# Substitutions in a minibinder designed against RecO

The target was the DNA repair protein RecO from Bacillaceae.

Target sequence: MLEKVKGIVLKTQEYGETHKIVTLFGEQTGKITAIARGANKPRSKMTAITQPFIYAENFLYLNARGLSTLQQGDVIDSFRGIREDIIKTAYAAYIAELTDKIMERHEADAFLFKQLYLTLKEYLRVKNQQFRL

Starting binder sequence: YLEERLEEVEERFKEVLEKIDDDDDDDSDDKRKNARKQLRKFLEEIIEALDDDDDFAVIHEKIPDAFEKFLDDLLEELQ

This is the structural model for those sequences.
């Protein structure tokens, strides 16, 4: 069954030439590891929802035996400003990896999820007047 | 300048990650519970720092300082 999961991408990894493996932190589900087939293609519809820090409503086939399959999703908040600043990107990536390492698989923590969301959202509001370094 | 603070944080970050991956001790559930508490406290401090009008200080001083403190505290907890 295709399941709907609101989650933030903690980590992505290329898999083969055209696919990605995505680690999602789901508000109601905890961490999910899923393959996004074709996500590494230049014009893929999956490109947006398989980038780090994307908050999206994800549609997955959950696999209790292993790797789930991410079929599609709708972006809720991309936090675009973070990816446009190399310093912001670095610290957001550290926060995401700490969350990934510390949180158990399939163990939901809605409070921590909200804290992560607020952290990313408030990070956007900090003005960095630099266009490039 | 900026890259120096980032490199310092990165070195501490890598050290903490190695400790997390090496934790096969008996009380791993307790250590993970403590790490979650520290993470929540850290994110609370980050959110508070982000409320400062001095954007340069937030990005270059407060955020890196919060990271260094958190990573040092977490490393101590994982012993």
């Amino acid at each position: 069954m295709l399941e709907k999961v609101k989650g933030i991408v903690l980590k992505t990894q290329e898999y083969g030439e055209t696919h990605k493996i995505v680690t999602l932190f789901g508000e109601q589900t905890g961490k999910i590891t899923a393959i996004a087939r074709g996500a590494n293609k230049p014009r893929s519809k999956m490109t947006a929802i398989t980038q780090p820090f994307i908050y999206a409503e994800n549609f997955l086939y959950l696999n209790a035996r292993g790797l789930s399959t991410l079929q599609q999703g709708d972006v809720i908040d991309s936090f675009r400003g973070i990816r446009e600043d190399i310093i912001k990107t670095a610290y957001a990536a550290y926060i995401a990896e700490l969350t990934d390492k510390i949180m158990e698989r399939h163990e939901a923590d809605a409070f921590l999820f909200k804290q992560l969301y607020l952290t990313l959202k408030e990070y956007l509001r900090v003005k960095n007047q630099q266009f490039r370094l | 300048y900026l890259e120096e603070r980032l490199e310092e944080v990165e070195e501490r970050f890598k050290e903490v990650l190695e400790k997390i991956d090496d934790d096969d001790d008996d009380d791993s559930d307790d250590k993970r519970k403590n790490a979650r508490k520290q993470l929540r406290k850290f994110l609370e401090e980050i959110i508070e720092a982000l409320d400062d009008d001095d954007d340069f200080a937030v990005i270059h001083e407060k955020i890196p300082d919060a990271f260094e403190k958190f990573l040092d505290d977490l490393l101590e907890e994982l012993q």

All structures and outcomes reported here were predicted by computation, not measured.

Trial 1. Carrying P64A, the binder was predicted to bind better than the starting design. Pro64, in binder helix 3, had rested against target Tyr91, which alanine only grazed. Binder Phe56 gained contact with target Asp85, Ile87 and Lys88, while binder Asp55 lost its hold on target Val126 and Lys127. Removing a proline may have let the helix settle more favorably. This variant became the working design.

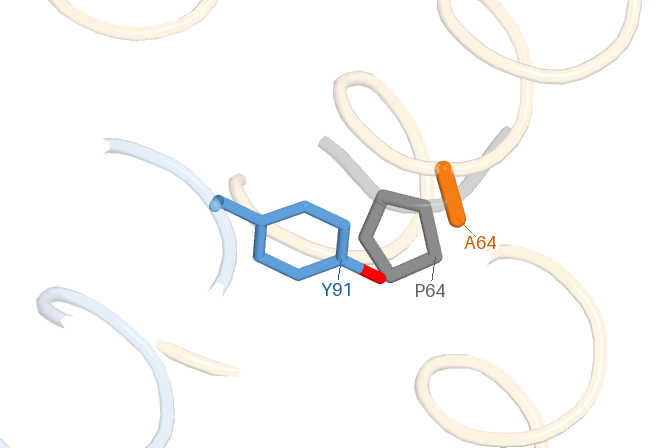
P64A beside target Tyr91, with the old side chain in gray, the new one in orange and target residues in blue. Dashes in these pictures mark polar contacts in a single prediction; some don't hold up in repeat predictions, and the text doesn't count them.

Trial 2. With R5H, F13W and D21N in helix 1, predicted binding was far weaker than for the working design. Trp13 kept phenylalanine's contacts with target Tyr94, Glu97 and Leu98 and added a hydrogen bond to Glu97. However, Asn21 lost the salt bridge to target Lys101, His5 lost a marginal contact, and binder Leu6 left target Tyr91 and Tyr94. The bulkier ring may have displaced the helix, although no substitution was tested alone.

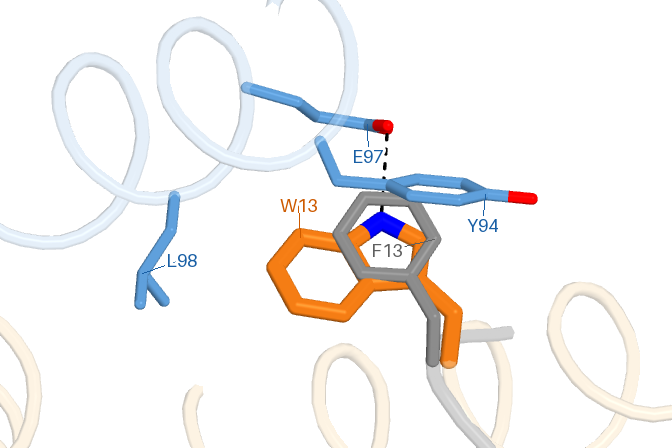
F13W with target Tyr94, Glu97 and Leu98.

Trial 3. When R36Y, E44A and H60M were combined, predicted binding went down. In binder helix 2, Tyr36 gave up arginine's salt bridge to target Glu107 and hydrogen-bonded to Asp109, while position 44 remained peripheral. In helix 3, Met60 still lay against target Ile87, Tyr91 and Tyr123 but lacked histidine's hydrogen bond to Tyr123. Either polar loss could have contributed.

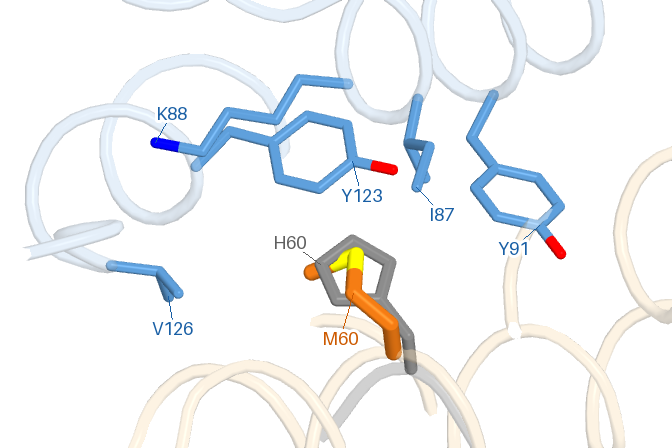
H60M with target Ile87, Tyr91 and Tyr123 and their neighbors.

Trial 4. The R36K, R40Q and H60L variant was predicted to be a worse binder than the working design. Lys36 formed salt bridges to target Glu107 and Asp109. Gln40, also in helix 2, reduced arginine's salt bridge with Asp109 to a hydrogen bond and lost contact with target Phe111. Leu60 no longer reached target Tyr123. As in trial 3, the decline accompanied removal of the histidine, suggesting that its hydrogen bond mattered.

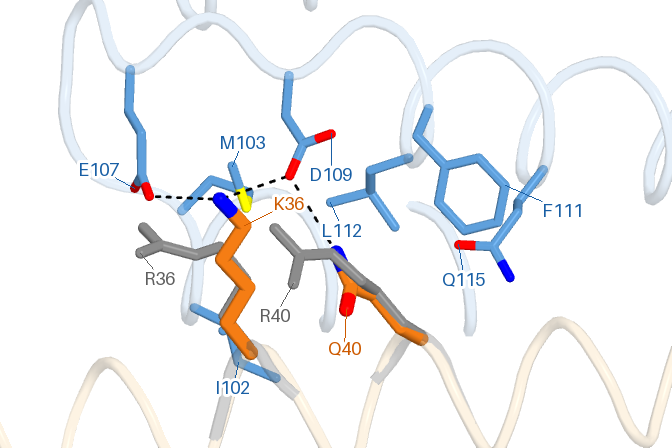
R36K and R40Q near target Glu107, Asp109, Phe111 and Gln115.

Trial 5. Against the target, the L2M form was predicted to perform worse than the working design. Leu2, at the start of binder helix 1, had leaned on target Ile87, which the more flexible methionine scarcely reached. Binder Phe56 also lost contact with target Asp85, Ile87 and Gln129, so the cost may have come from rearrangement at this end of the interface.

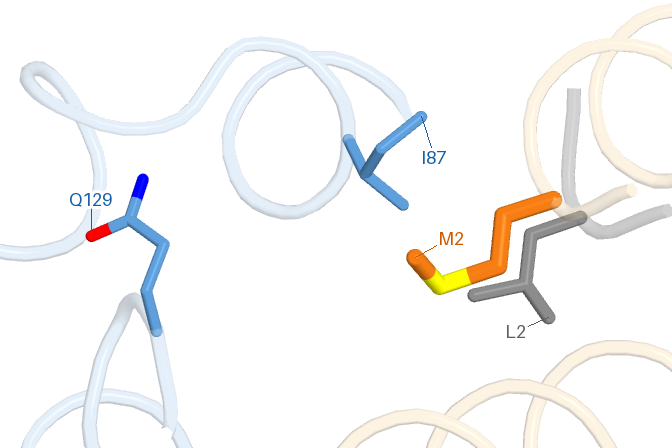
L2M with target Ile87 and Gln129.

Trial 6. Carrying R32K, the binder was essentially unchanged in predicted binding. Lysine in helix 2 preserved the salt bridge to target Glu104 but dropped arginine's hydrogen bond to the backbone of target Lys101. A positive charge appeared sufficient here. The substitution was not kept.

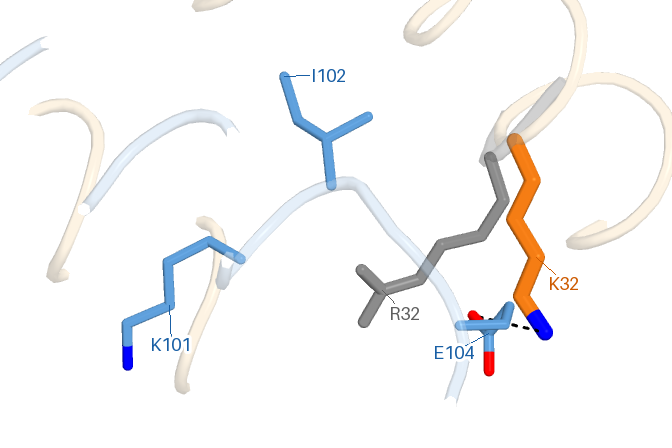
R32K with target Lys101, Ile102 and Glu104.

Trial 7. With L43S, predicted binding was far weaker than for the working design. Both side chains, midway along binder helix 2, touched target Gln115, but binder Arg40 lost its backbone hydrogen bond with Gln115 and binder Leu50 lost target Thr119. Serine is much smaller than leucine and may have left too little bulk to seat the helix.

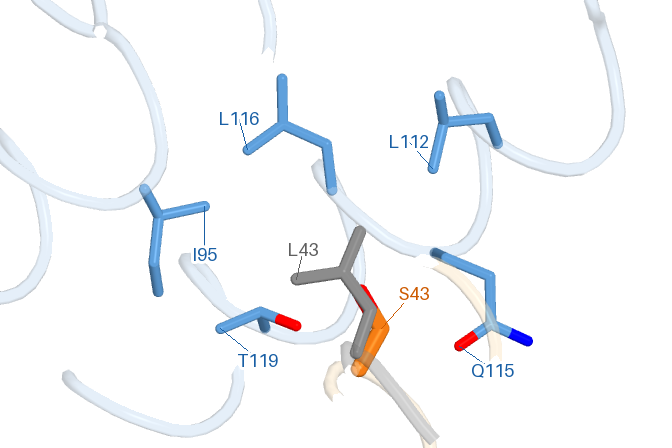
L43S near target Ile95, Leu112, Gln115 and Thr119.

Trial 8. When D51R and F56Y were introduced, predicted binding went up. Asp51, in binder helix 2, had placed a negative charge near target Glu122, and arginine turned that likely repulsion into a salt bridge. In helix 3, Tyr56 gave up phenylalanine's contacts with target Ile87 and Lys88, stayed against Asn128 and Gln129, and hydrogen-bonded to Asp85. Both changes plausibly suited their polar surroundings, and both entered the working design.

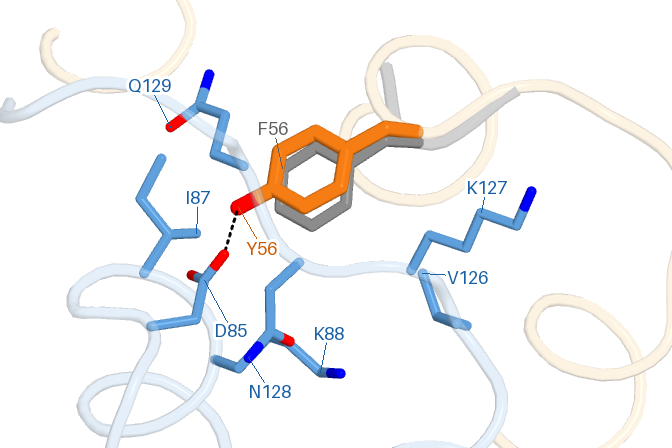
F56Y among target Asp85, Ile87, Lys88, Asn128 and Gln129.

Trial 9. The R32Y, A35S and F67W variant was predicted to be a worse binder than the working design. Tyr32 lost the salt bridge to target Glu104 and the hydrogen bonds to the backbone of Lys101 and Ile102. Ser35 still touched target Ile102, and Trp67, in helix 3, kept phenylalanine's contacts with target Tyr91, Tyr94 and Ile95. Given that lysine had been tolerated at position 32, the lost charge was a plausible cause, as was crowding by tryptophan.

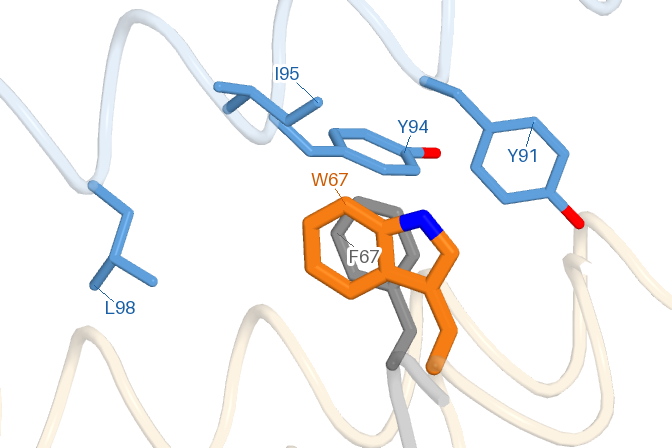
F67W with target Tyr91, Tyr94, Ile95 and Leu98.

Trial 10. The L6V, D52N and F67S form was predicted to perform worse than the working design. In helix 1, the shorter Val6 lost contact with target Ala90 and traded close contact with Tyr94 for a backbone hydrogen bond. Ser67 left target Tyr94 and Ile95 and only brushed Tyr91, while position 52 stayed away from the target. Shrinking two nonpolar side chains probably left this aromatic patch poorly covered.

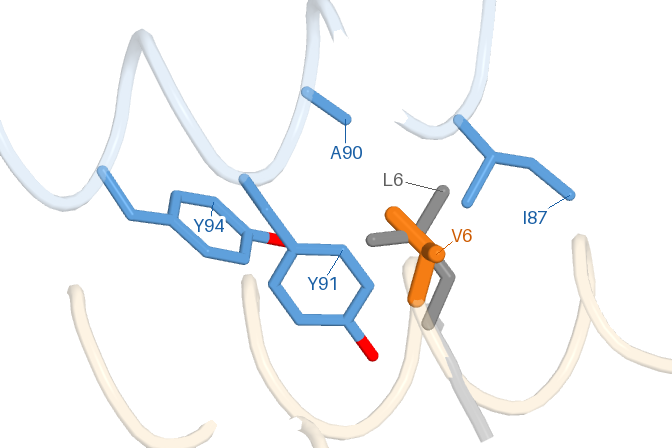
L6V with target Ile87, Ala90, Tyr91 and Tyr94.

Trial 11. Carrying L2D and L50F, the binder was about level with the working design in predicted binding. Leu2 was by then only marginally in touch with the target, and aspartate made no lasting contact. Phe50, in helix 2, retained leucine's contacts with target Thr119, Glu122 and Tyr123 and extended to Val126. The site apparently had room for a ring, but the pair offered no net gain and was not kept.

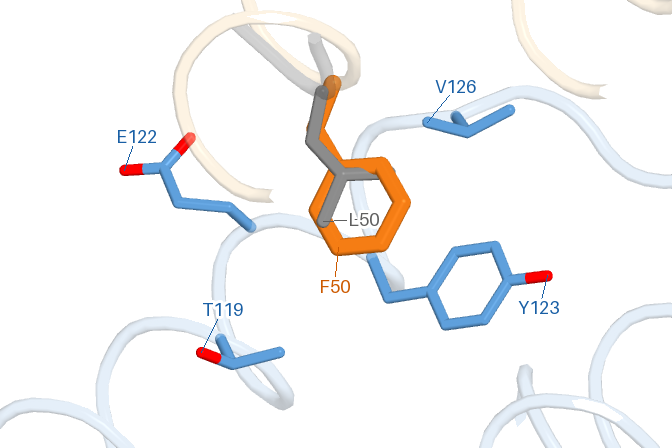
L50F with target Thr119, Glu122, Tyr123 and Val126.

Trial 12. With V9F, E10I and D21V in helix 1, predicted binding was weaker than for the working design. Val9 had fitted against target Tyr91 and Tyr94, whereas the larger phenylalanine made only glancing contact with Tyr91. Ile10 remained against Tyr94. Val21 could not form the salt bridge to target Lys101, and binder Ile20 also left that lysine. Poor fit and lost charge pairing may both have contributed.

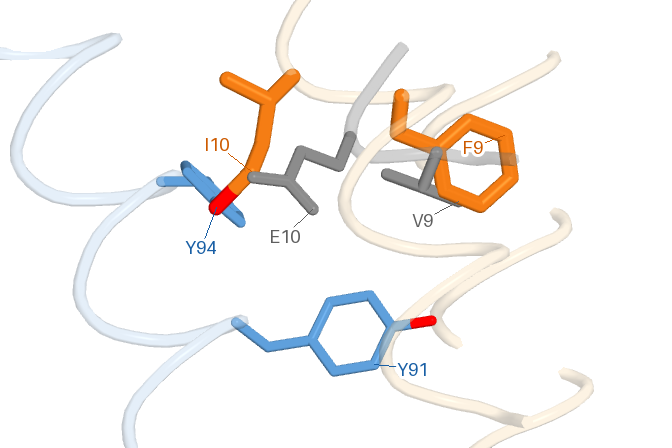
V9F and E10I with target Tyr91 and Tyr94.

Trial 13. When E10Y and R51Y were combined, predicted binding stayed about the same. Tyr10 lay against target Tyr94, as glutamate had. Tyr51 gave up the salt bridge to target Glu122 and only skimmed Glu122 and Arg125. Unless Tyr10 compensated, removing the negative charge at position 51 may have mattered more than forming that bridge. Neither substitution was retained.

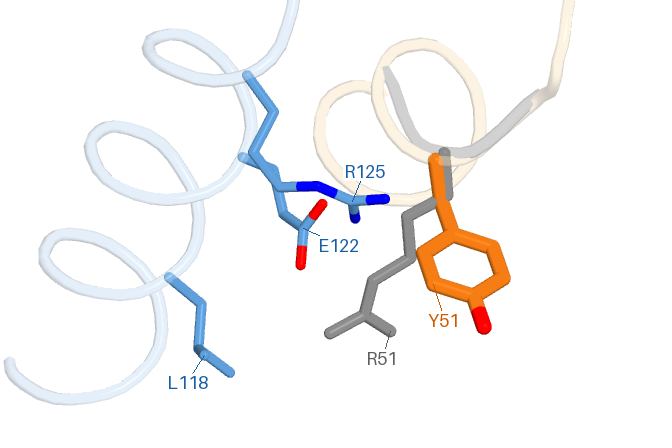
R51Y with target Leu118, Glu122 and Arg125.

Trial 14. The R36V and I47Y variant was predicted to be about as good a binder as the working design. Val36 still touched target Met103 but lost the salt bridges to Glu107 and Asp109. Further along helix 2, Tyr47 kept isoleucine's contacts with target Leu118 and Thr119 and exchanged Gln115 for Glu122. Binder Leu43 gained target Ile95 and Leu116. Either the bridges were dispensable or the new contacts offset them. The working design was unchanged.

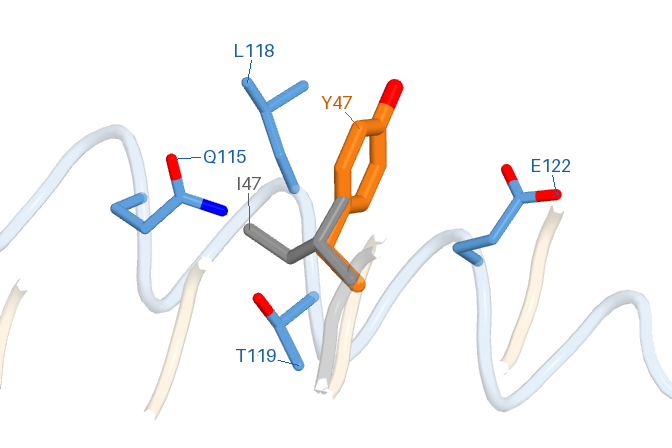
I47Y with target Gln115, Leu118, Thr119 and Glu122.

Trial 15. The R5E and L43N form was predicted to perform on a par with the working design. Position 5 remained at the fringe of target Tyr91. Asn43 kept leucine's contact with target Gln115 and added a hydrogen bond to it. Polarity alone therefore seemed unlikely to explain the result with serine, as asparagine is polar too but closer to leucine in size. The pair was not carried forward.

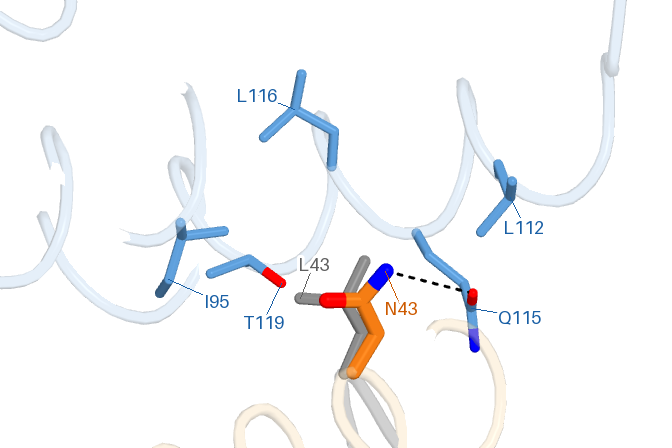
L43N near target Ile95, Leu112, Gln115 and Thr119.

Trial 16. Carrying R36K and I46E in helix 2, the binder was predicted to bind less well. Lys36 retained the salt bridges to target Glu107 and Asp109 while shifting from Met103 to Ile102 and Leu112. Ile46 had lain loosely near target Ile95 and Thr119, and glutamate instead hydrogen-bonded to Tyr123. Binder Arg40 lost target Phe111, and binder Leu50 lost Thr119. Placing a charge in largely nonpolar surroundings may have cost more than the new bond returned.

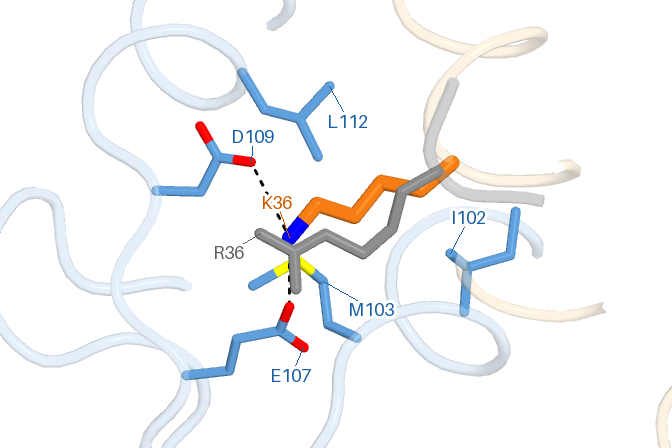
R36K with target Ile102, Met103, Glu107, Asp109 and Leu112.

Trial 17. With E3Q, L17Y and L39Q, predicted binding was weaker than for the working design. Position 3 stayed clear of the target. In helix 1, Tyr17 kept leucine's contact with target Lys101 but lost Glu97. In helix 2, Gln39 remained against target Ile102 and Leu112 and hydrogen-bonded to Thr99. An amide probably suited these aliphatic neighbors less well than leucine, although its effect was not isolated.

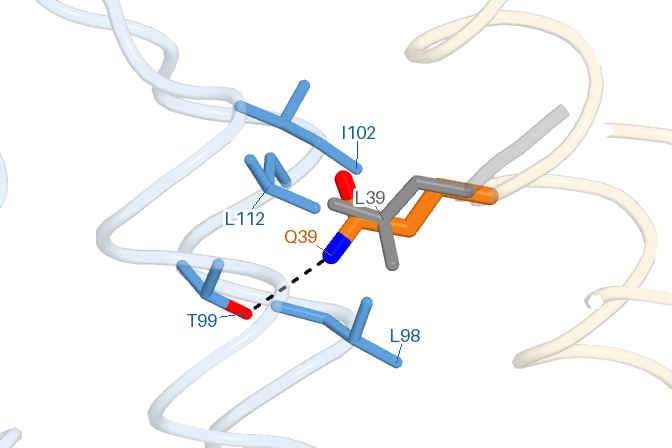
L39Q with target Leu98, Thr99, Ile102 and Leu112.

Trial 18. When Y1S, F13K and A57D were combined, predicted binding went up sharply. In helix 1, Lys13 kept phenylalanine's contacts with target Tyr94, Glu97 and Leu98 and added a salt bridge to Glu97, consistent with a long aliphatic stem ending in a complementary charge. In helix 3, Asp57 formed a salt bridge to target Arg132 where alanine had made no contact. Position 1 remained off the interface. Binder Glu10 also gained a hydrogen bond to target Tyr94, and binder Tyr56 reached Arg132. The new charge pairs probably drove the gain, though their shares were unresolved. All three substitutions were kept.

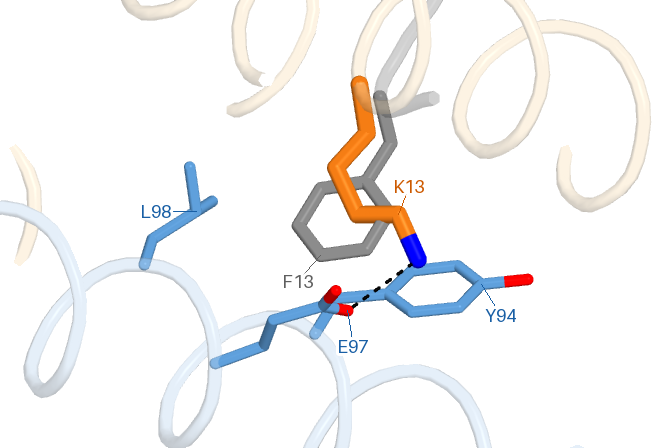
F13K with target Tyr94, Glu97 and Leu98.

The best design overall carried Y1S, F13K, D51R, F56Y, A57D and P64A. Its interface was modelled with confidence, and it was predicted to bind far better than the starting design.

Final binder sequence: SLEERLEEVEERKKEVLEKIDDDDDDDSDDKRKNARKQLRKFLEEIIEALRDDDDYDVIHEKIADAFEKFLDDLLEELQ

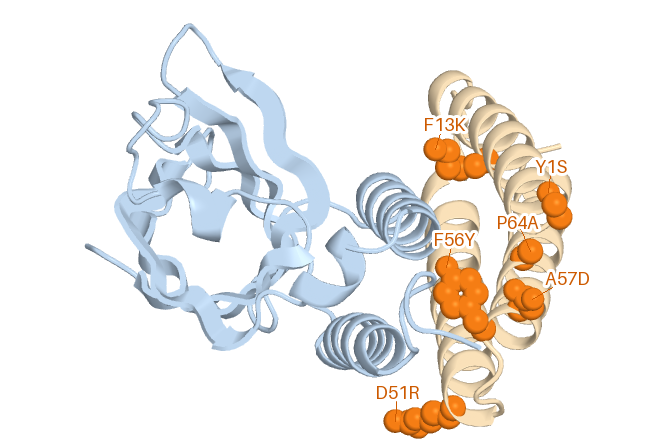
The final complex, with the target in pale blue, the binder in pale orange and side chains that differ from the start as orange spheres.

The predictions favored a nonpolar center bordered by matched charges, although many positions were tested only in combination. Binder Leu6, Val9 and Phe67 covered the patch around target Tyr91 and Tyr94, and binder Leu39 met target Ile102 and Leu112. Position 43 appeared to need a side chain of roughly leucine's size against target Gln115. In helix 3, the predictions favored alanine over proline at 64, histidine at 60 for its hydrogen bond to target Tyr123, and tyrosine at 56 beside target Asp85.

Around this center, the favored designs had positive side chains at binder positions 13, 32 and 40, facing target Glu97, Glu104 and Asp109, and aspartates at 21 and 57, facing target Lys101 and Arg132. The arginines at 36 and 51 also formed salt bridges but seemed more replaceable. The predictions argued against serine at 43 and, less directly, against shrinking 6 or 67, placing larger rings at 9, 13 or 67, introducing glutamine at 39 or glutamate at 46, and keeping an acid opposite target Glu122. An added hydrogen bond did not reliably improve predicted binding when other contacts were lost with it.